# Exploring a minibinder's interface with a ClpX-type ZB domain-containing protein

The starting design is a 75-residue minibinder that rests its strands and loops against a ClpX-type ZB domain-containing protein.

Target sequence: MSYTFKKTITKRWEVTQVALNFMNFGDFYRVRQDKKKCELCNRDFTEEDMAHLAFVKGKKNHLICTKCATEAVEGGAKSFDRRDKDV

Starting design: GAYIVGNNILIDVDGNIIAVHLSRFTSDEPVRVHDESDGYTYDIKYDKDKDEATVTVTDPDGNVRTFTARRLPSQ

The binder's Tyr3, Val5, Leu10 and Ile17 cover a hydrophobic patch formed by the target's Phe22, Met23, Phe28 and Val31. Its third strand meets the target's C-terminal tail, while its Asp12 and Arg24 form salt bridges with target Arg32 and Asp86, respectively.

Each mutant is built on the best design so far, called the template. All structures and changes in binding come from computation, not experiment.

## Ile18 to Arg and Ala19 to Ile

What do larger side chains do in the third strand? Predicted binding is reduced. The original pair holds the target's Phe22, Arg82 and Val87, partly through backbone hydrogen bonds. Extra bulk may disrupt that close approach, but the mutant cannot be placed reliably.

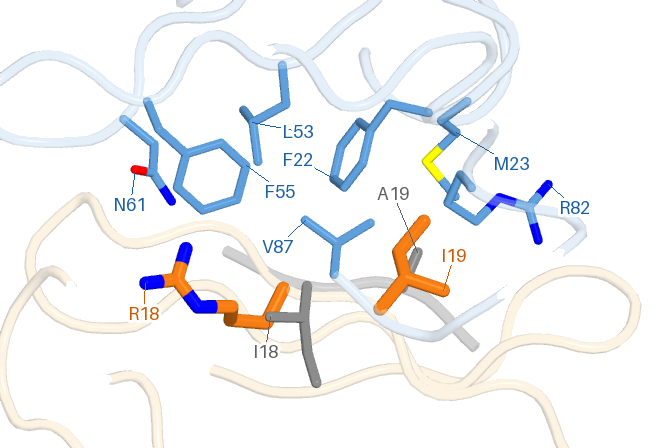
Ile18 to Arg and Ala19 to Ile near target Phe22 and Val87, with old side chains gray, new ones orange and target residues blue. In every panel, a dashed line is a polar contact in that particular model; the text counts only contacts that most of the models share.

## Asn8 to His

How does a ring fare at this second-strand position? It is inferior by the score. Asn8 hydrogen-bonds to the target's Arg82, and histidine may fit that space poorly, though there is no dependable model to check.

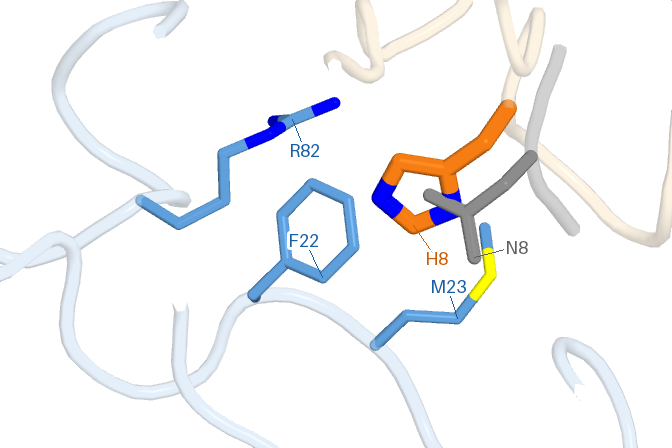
Asn8 to His near target Met23 and Arg82.

## Val5 to Leu and Ile17 to Glu

What follows from a larger first-strand residue and an acidic loop residue? Predicted binding is greatly reduced, and the binder's placement becomes uncertain. Val5 originally meets target Met23 and Asp27, and Ile17 meets target Phe22 and Phe28. Burying a charge against those rings is plausibly costly, although leucine may contribute.

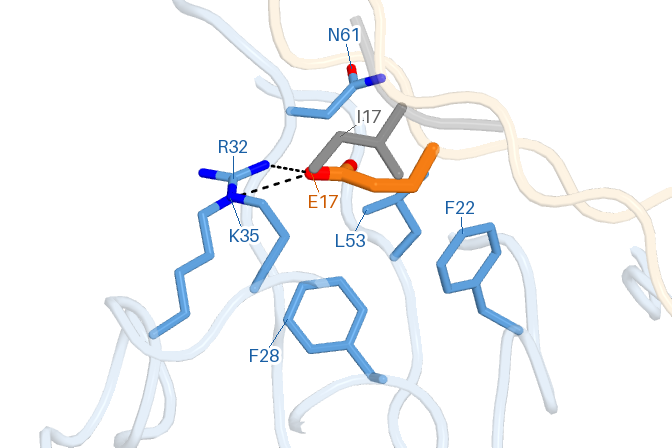
Ile17 to Glu near target Phe22 and Phe28.

## Ile17 to Phe

And an aromatic residue in that loop? Predicted binding is improved, making this the template. Phe17 keeps the target's Phe22 and Phe28 and also reaches its Lys35 and Leu53, while binder Ser37 picks up target Phe55. Broader packing apparently outweighs a lost backbone hydrogen bond to target Asn61.

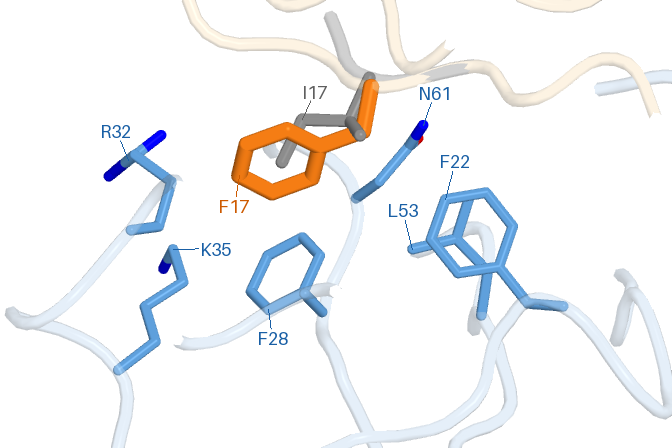
Ile17 to Phe among target Phe22, Phe28, Lys35 and Leu53.

## Asn8 to Gly and Ser74 to Glu

What if one side chain goes and the binder's tail gains an acid? Predicted binding is reduced. Glycine gives up the hydrogen bond to target Arg82 and may loosen the strand. Position 74 only grazes target Arg30 either way, so glycine is the likelier cause.

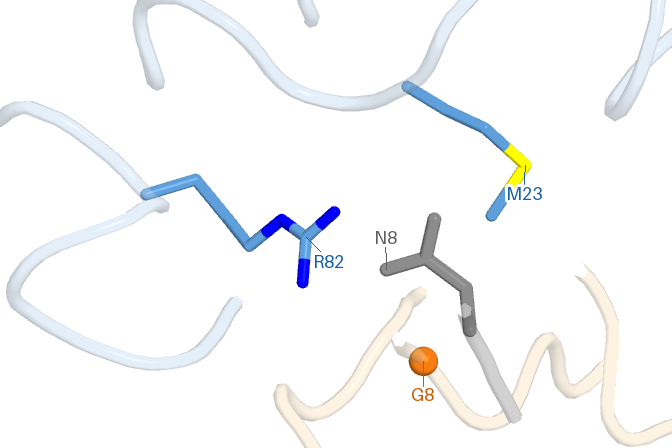
Asn8 to Gly near target Met23 and Arg82.

## His21 to Glu and Asp35 to Ile

How do these third- and fourth-strand mutations compare? Predicted binding is essentially unchanged, and the template stays. Glancing contacts become closer: Glu21 lies against target Arg82 and Arg83, and Ile35 against target Phe55. However, binder Ile18 leaves target Val87 and binder Ala19 loses both backbone hydrogen bonds, perhaps cancelling the gains.

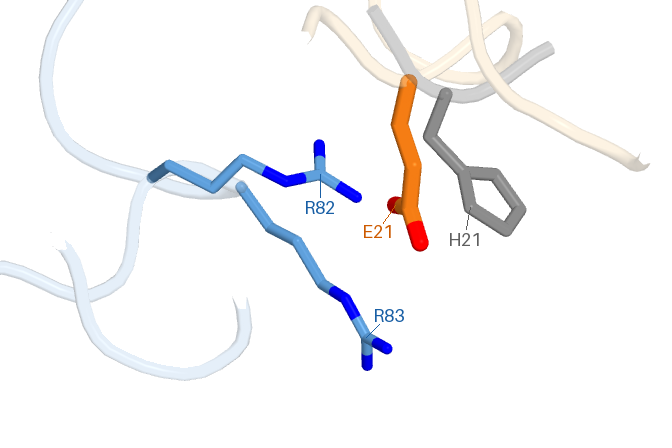
His21 to Glu beside target Arg82 and Arg83.

## Gly15 to Asp and Phe17 to Pro

What happens when the loop takes an acid and a proline? This mutant is superior by the score, and both mutations carry forward. Where Gly15 merely brushed target Lys60, Asp15 forms salt bridges with both it and target Arg32. Pro17 retains only target Phe28. Charge pairing and a stiffer loop may repay the lost packing, though their effects cannot be separated.

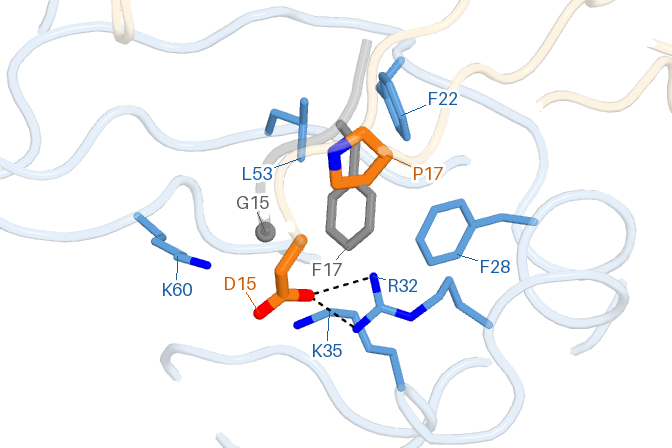
Gly15 to Asp and Phe17 to Pro near target Phe28, Arg32 and Lys60.

## Val5 to Glu and Gln75 to Met

What about an acid in the first strand and methionine at the C-terminus? Predicted binding is sharply reduced, with no trustworthy complex. Val5 sits against target Met23 and Asp27, where glutamate could face charge repulsion. Gln75 scarcely reaches target Arg30, making its replacement the weaker suspect.

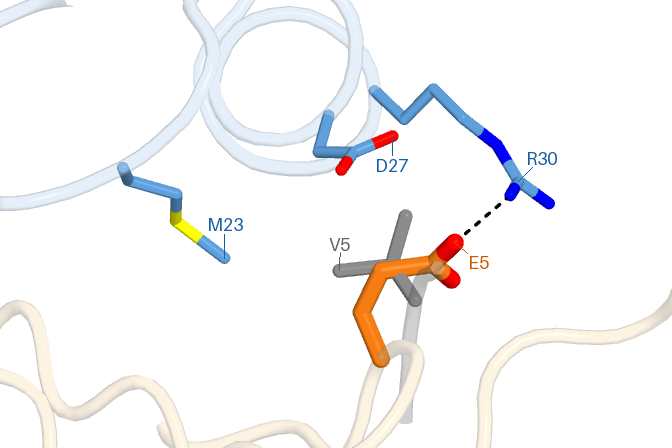
Val5 to Glu near target Met23 and Asp27.

## Asp35 to Asn and Ser74 to Pro

Do a neutral amide and a tail proline matter? Predicted binding is improved, and the template adopts both. Position 35 shifts its faint contact from target Phe55 and Asn61 to Val87, position 74 still skims target Arg30, and binder Arg24 loses packing against target Asp86. These contacts do not explain the gain.

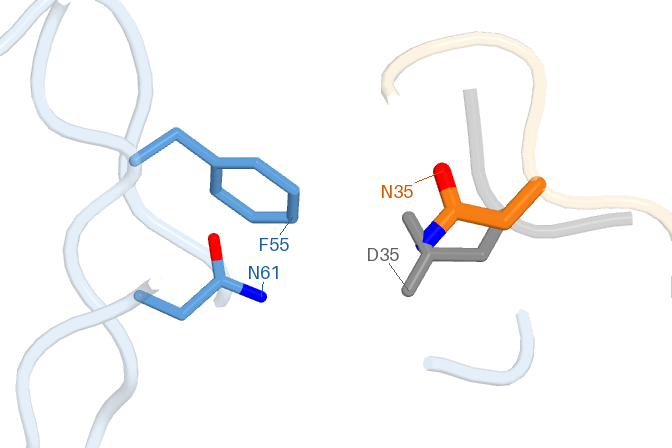
Asp35 to Asn near target Phe55 and Asn61.

## Val33 to Ala and Leu72 to Phe

What comes of shrinking a fourth-strand residue while enlarging a tail residue? The mutant is far inferior by the score. Ala33 loses valine's contact with target Asp86. Phe72 still meets target Arg30, but binder Pro73 and Gln75 let go of it, suggesting that the ring displaces the tail.

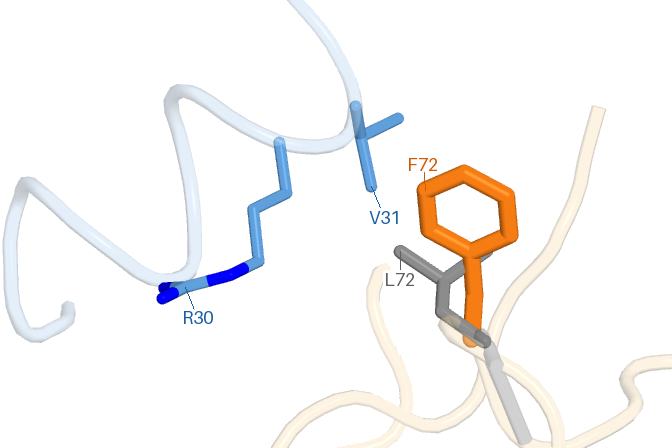
Leu72 to Phe beside target Arg30 and Val31.

## Asn8 to Ser and Ile18 to Leu

How do two conservative strand mutations fare? Predicted binding is reduced. Ser8 preserves the hydrogen bond to target Arg82, while Leu18 trades target Val87 for Phe55. Losing that hold on the target's tail may matter more than the binder loop's new hydrogen bonds to target Asn61.

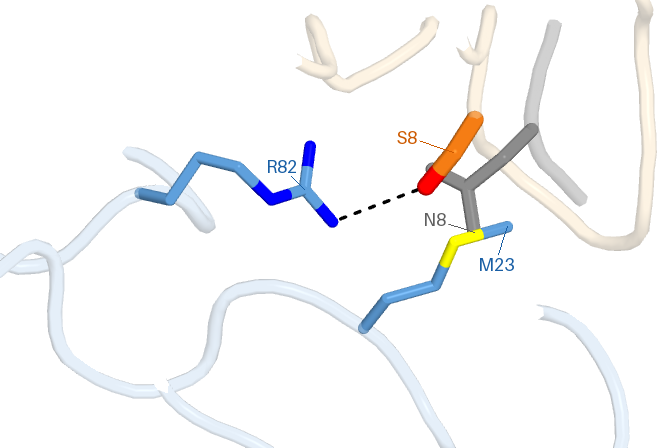
Asn8 to Ser near target Met23 and Arg82.

## Tyr3 to Trp and Leu10 to Tyr

What do bulkier aromatics do in the first two strands? They are inferior by the score. Both positions keep target Val31, and Tyr10 also keeps target Met23 and Phe28. Yet binder Asp12 and Pro17 lose packing against target Arg32 and Phe28, respectively, which suggests crowding.

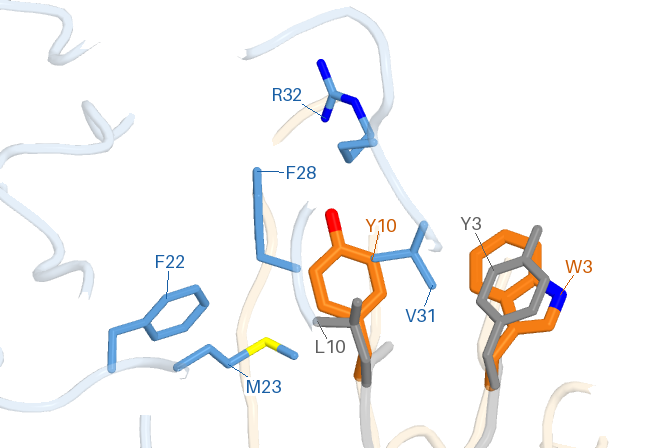
Tyr3 to Trp and Leu10 to Tyr near target Met23, Phe28 and Val31.

## Asp14 to Asn and Glu29 to Arg

What if two loop acids are replaced? Predicted binding is improved, and both mutations join the template. Asp14 hardly met target Lys60, whereas Asn14 makes a backbone hydrogen bond to it. Binder Asn16 also engages target Lys60 and Asn61. The loop seems better seated, although position 29, without a lasting contact before or after, could act through overall charge.

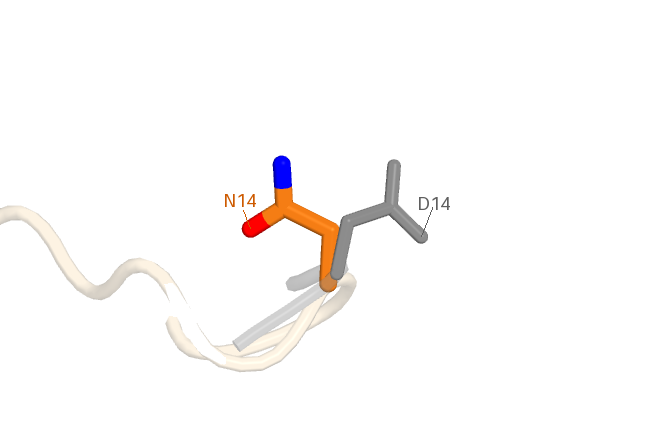
Asp14 to Asn, with no target residue near enough to draw.

## Arg24 to Tyr and Leu72 to Phe

How do aromatics suit these loop positions? Predicted binding is greatly reduced. Tyr24 reaches target Arg82 and Lys85 but forfeits the salt bridge to target Asp86, and the third strand loses contacts with the target's tail. Phe72 keeps target Arg30, yet appears in a second large drop and may share responsibility.

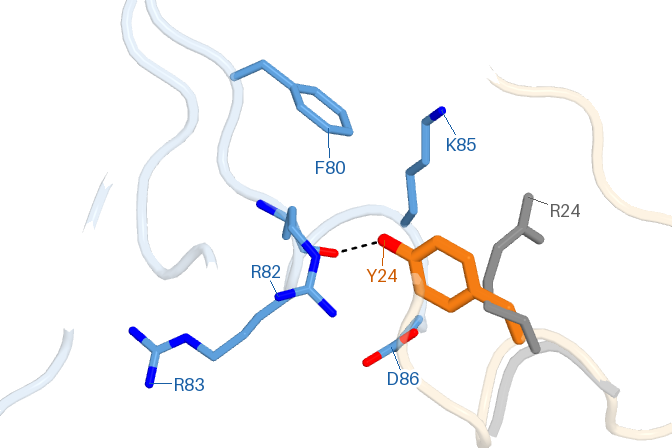
Arg24 to Tyr near target Arg82, Lys85 and Asp86.

## Ile18 to Leu and Arg24 to Gln

What about leucine in the third strand with an amide in the following loop? This pair is far inferior by the score. Gln24 loses target Asp86, and Leu18 leaves target Val87. Binder Ala19 and Val20 also release those residues, suggesting that the contacts along the target's tail support one another.

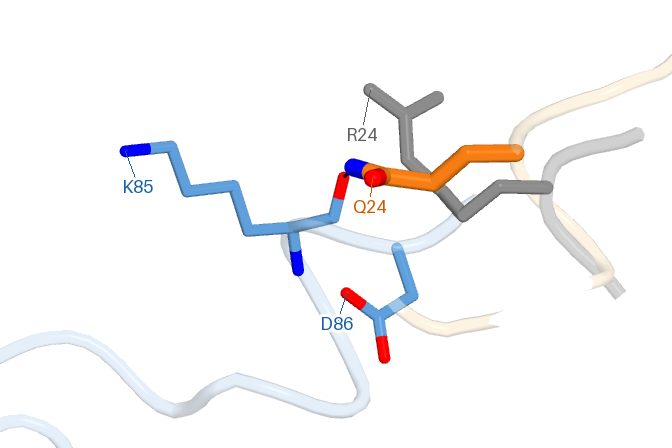
Arg24 to Gln near target Lys85 and Asp86.

## Val20 to Ala and Arg24 to Lys

And a smaller strand residue with a different positive side chain? Predicted binding is about unchanged, so the template remains. Lys24 keeps the salt bridge to target Asp86, suggesting that charge matters more than arginine's shape. Ala20 largely withdraws from that aspartate, but a new backbone hydrogen bond from binder His21 may help compensate.

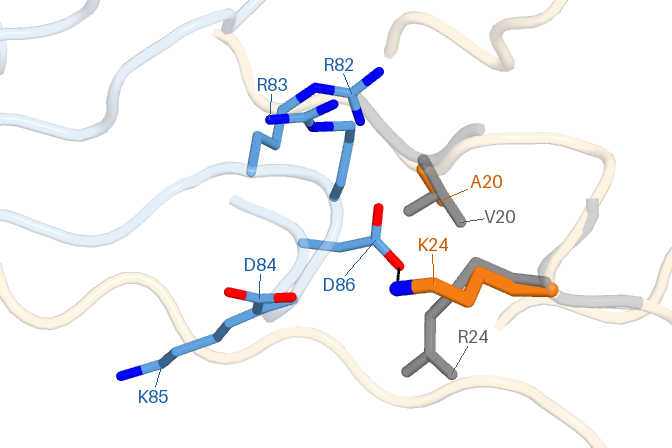
Val20 to Ala and Arg24 to Lys near target Arg82 and Asp86.

## Pro17 to Ser

What does a small polar residue do at this loop position? Predicted binding is reduced. Proline's packing against target Phe28 gives way to fleeting contacts. Binder Asn14 and Asn16 lose their hold on target Lys60, and binder Asp15 loses its bridge to target Arg32. Nonpolar packing here probably helps position the whole loop.

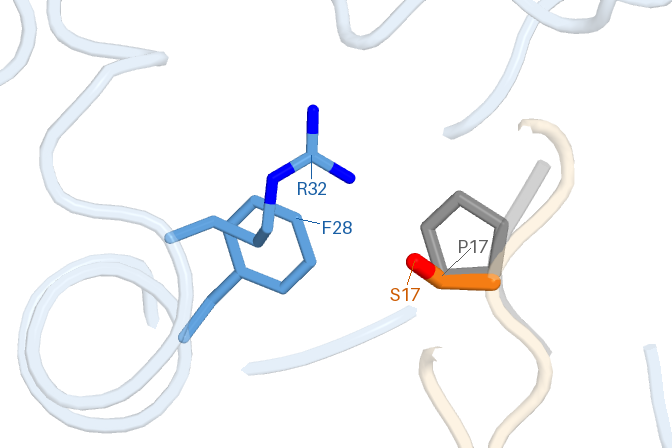
Pro17 to Ser near target Phe28 and Arg32.

## The final design and what this target wants

The best design is the template carrying Asp14 to Asn, Gly15 to Asp, Ile17 to Pro, Glu29 to Arg, Asp35 to Asn and Ser74 to Pro. Its predicted binding is greatly improved over the start, and its interface is modelled with confidence.

Final design: GAYIVGNNILIDVNDNPIAVHLSRFTSDRPVRVHNESDGYTYDIKYDKDKDEATVTVTDPDGNVRTFTARRLPPQ

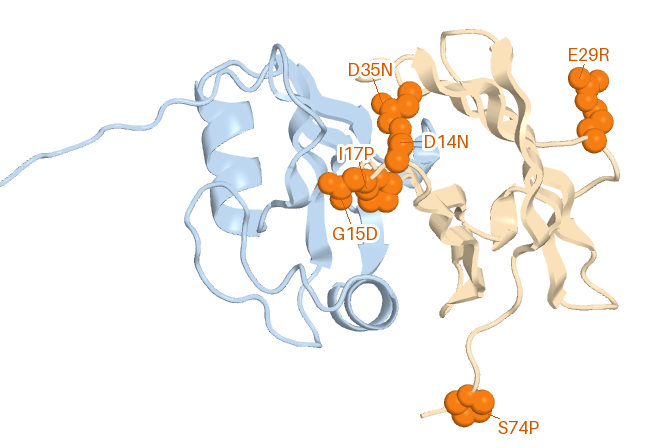
The final complex, with the target pale blue, the binder pale orange and mutated side chains as orange spheres.

The predictions favor a close fit over the target's hydrophobic patch, using binder Tyr3, Val5, Leu10 and a nonpolar residue at 17. Beside it, they favor a loop with Asn14 and Asn16 against target Lys60, and Asp15 bridging target Arg32 and Lys60.

Along the target's tail, they favor binder Asn8 for Arg82, Ile18 and a small Ala19 for Val87, and Val33 plus a positive residue at 24 for Asp86. Binder Leu72 suits target Arg30.

They disfavor acids at binder positions 5 and 17, extra bulk at 3, 10, 19 and 72, replacing Ile18, and removing the charge at 24. Most of these warnings come from paired mutations, so each position's share remains an inference.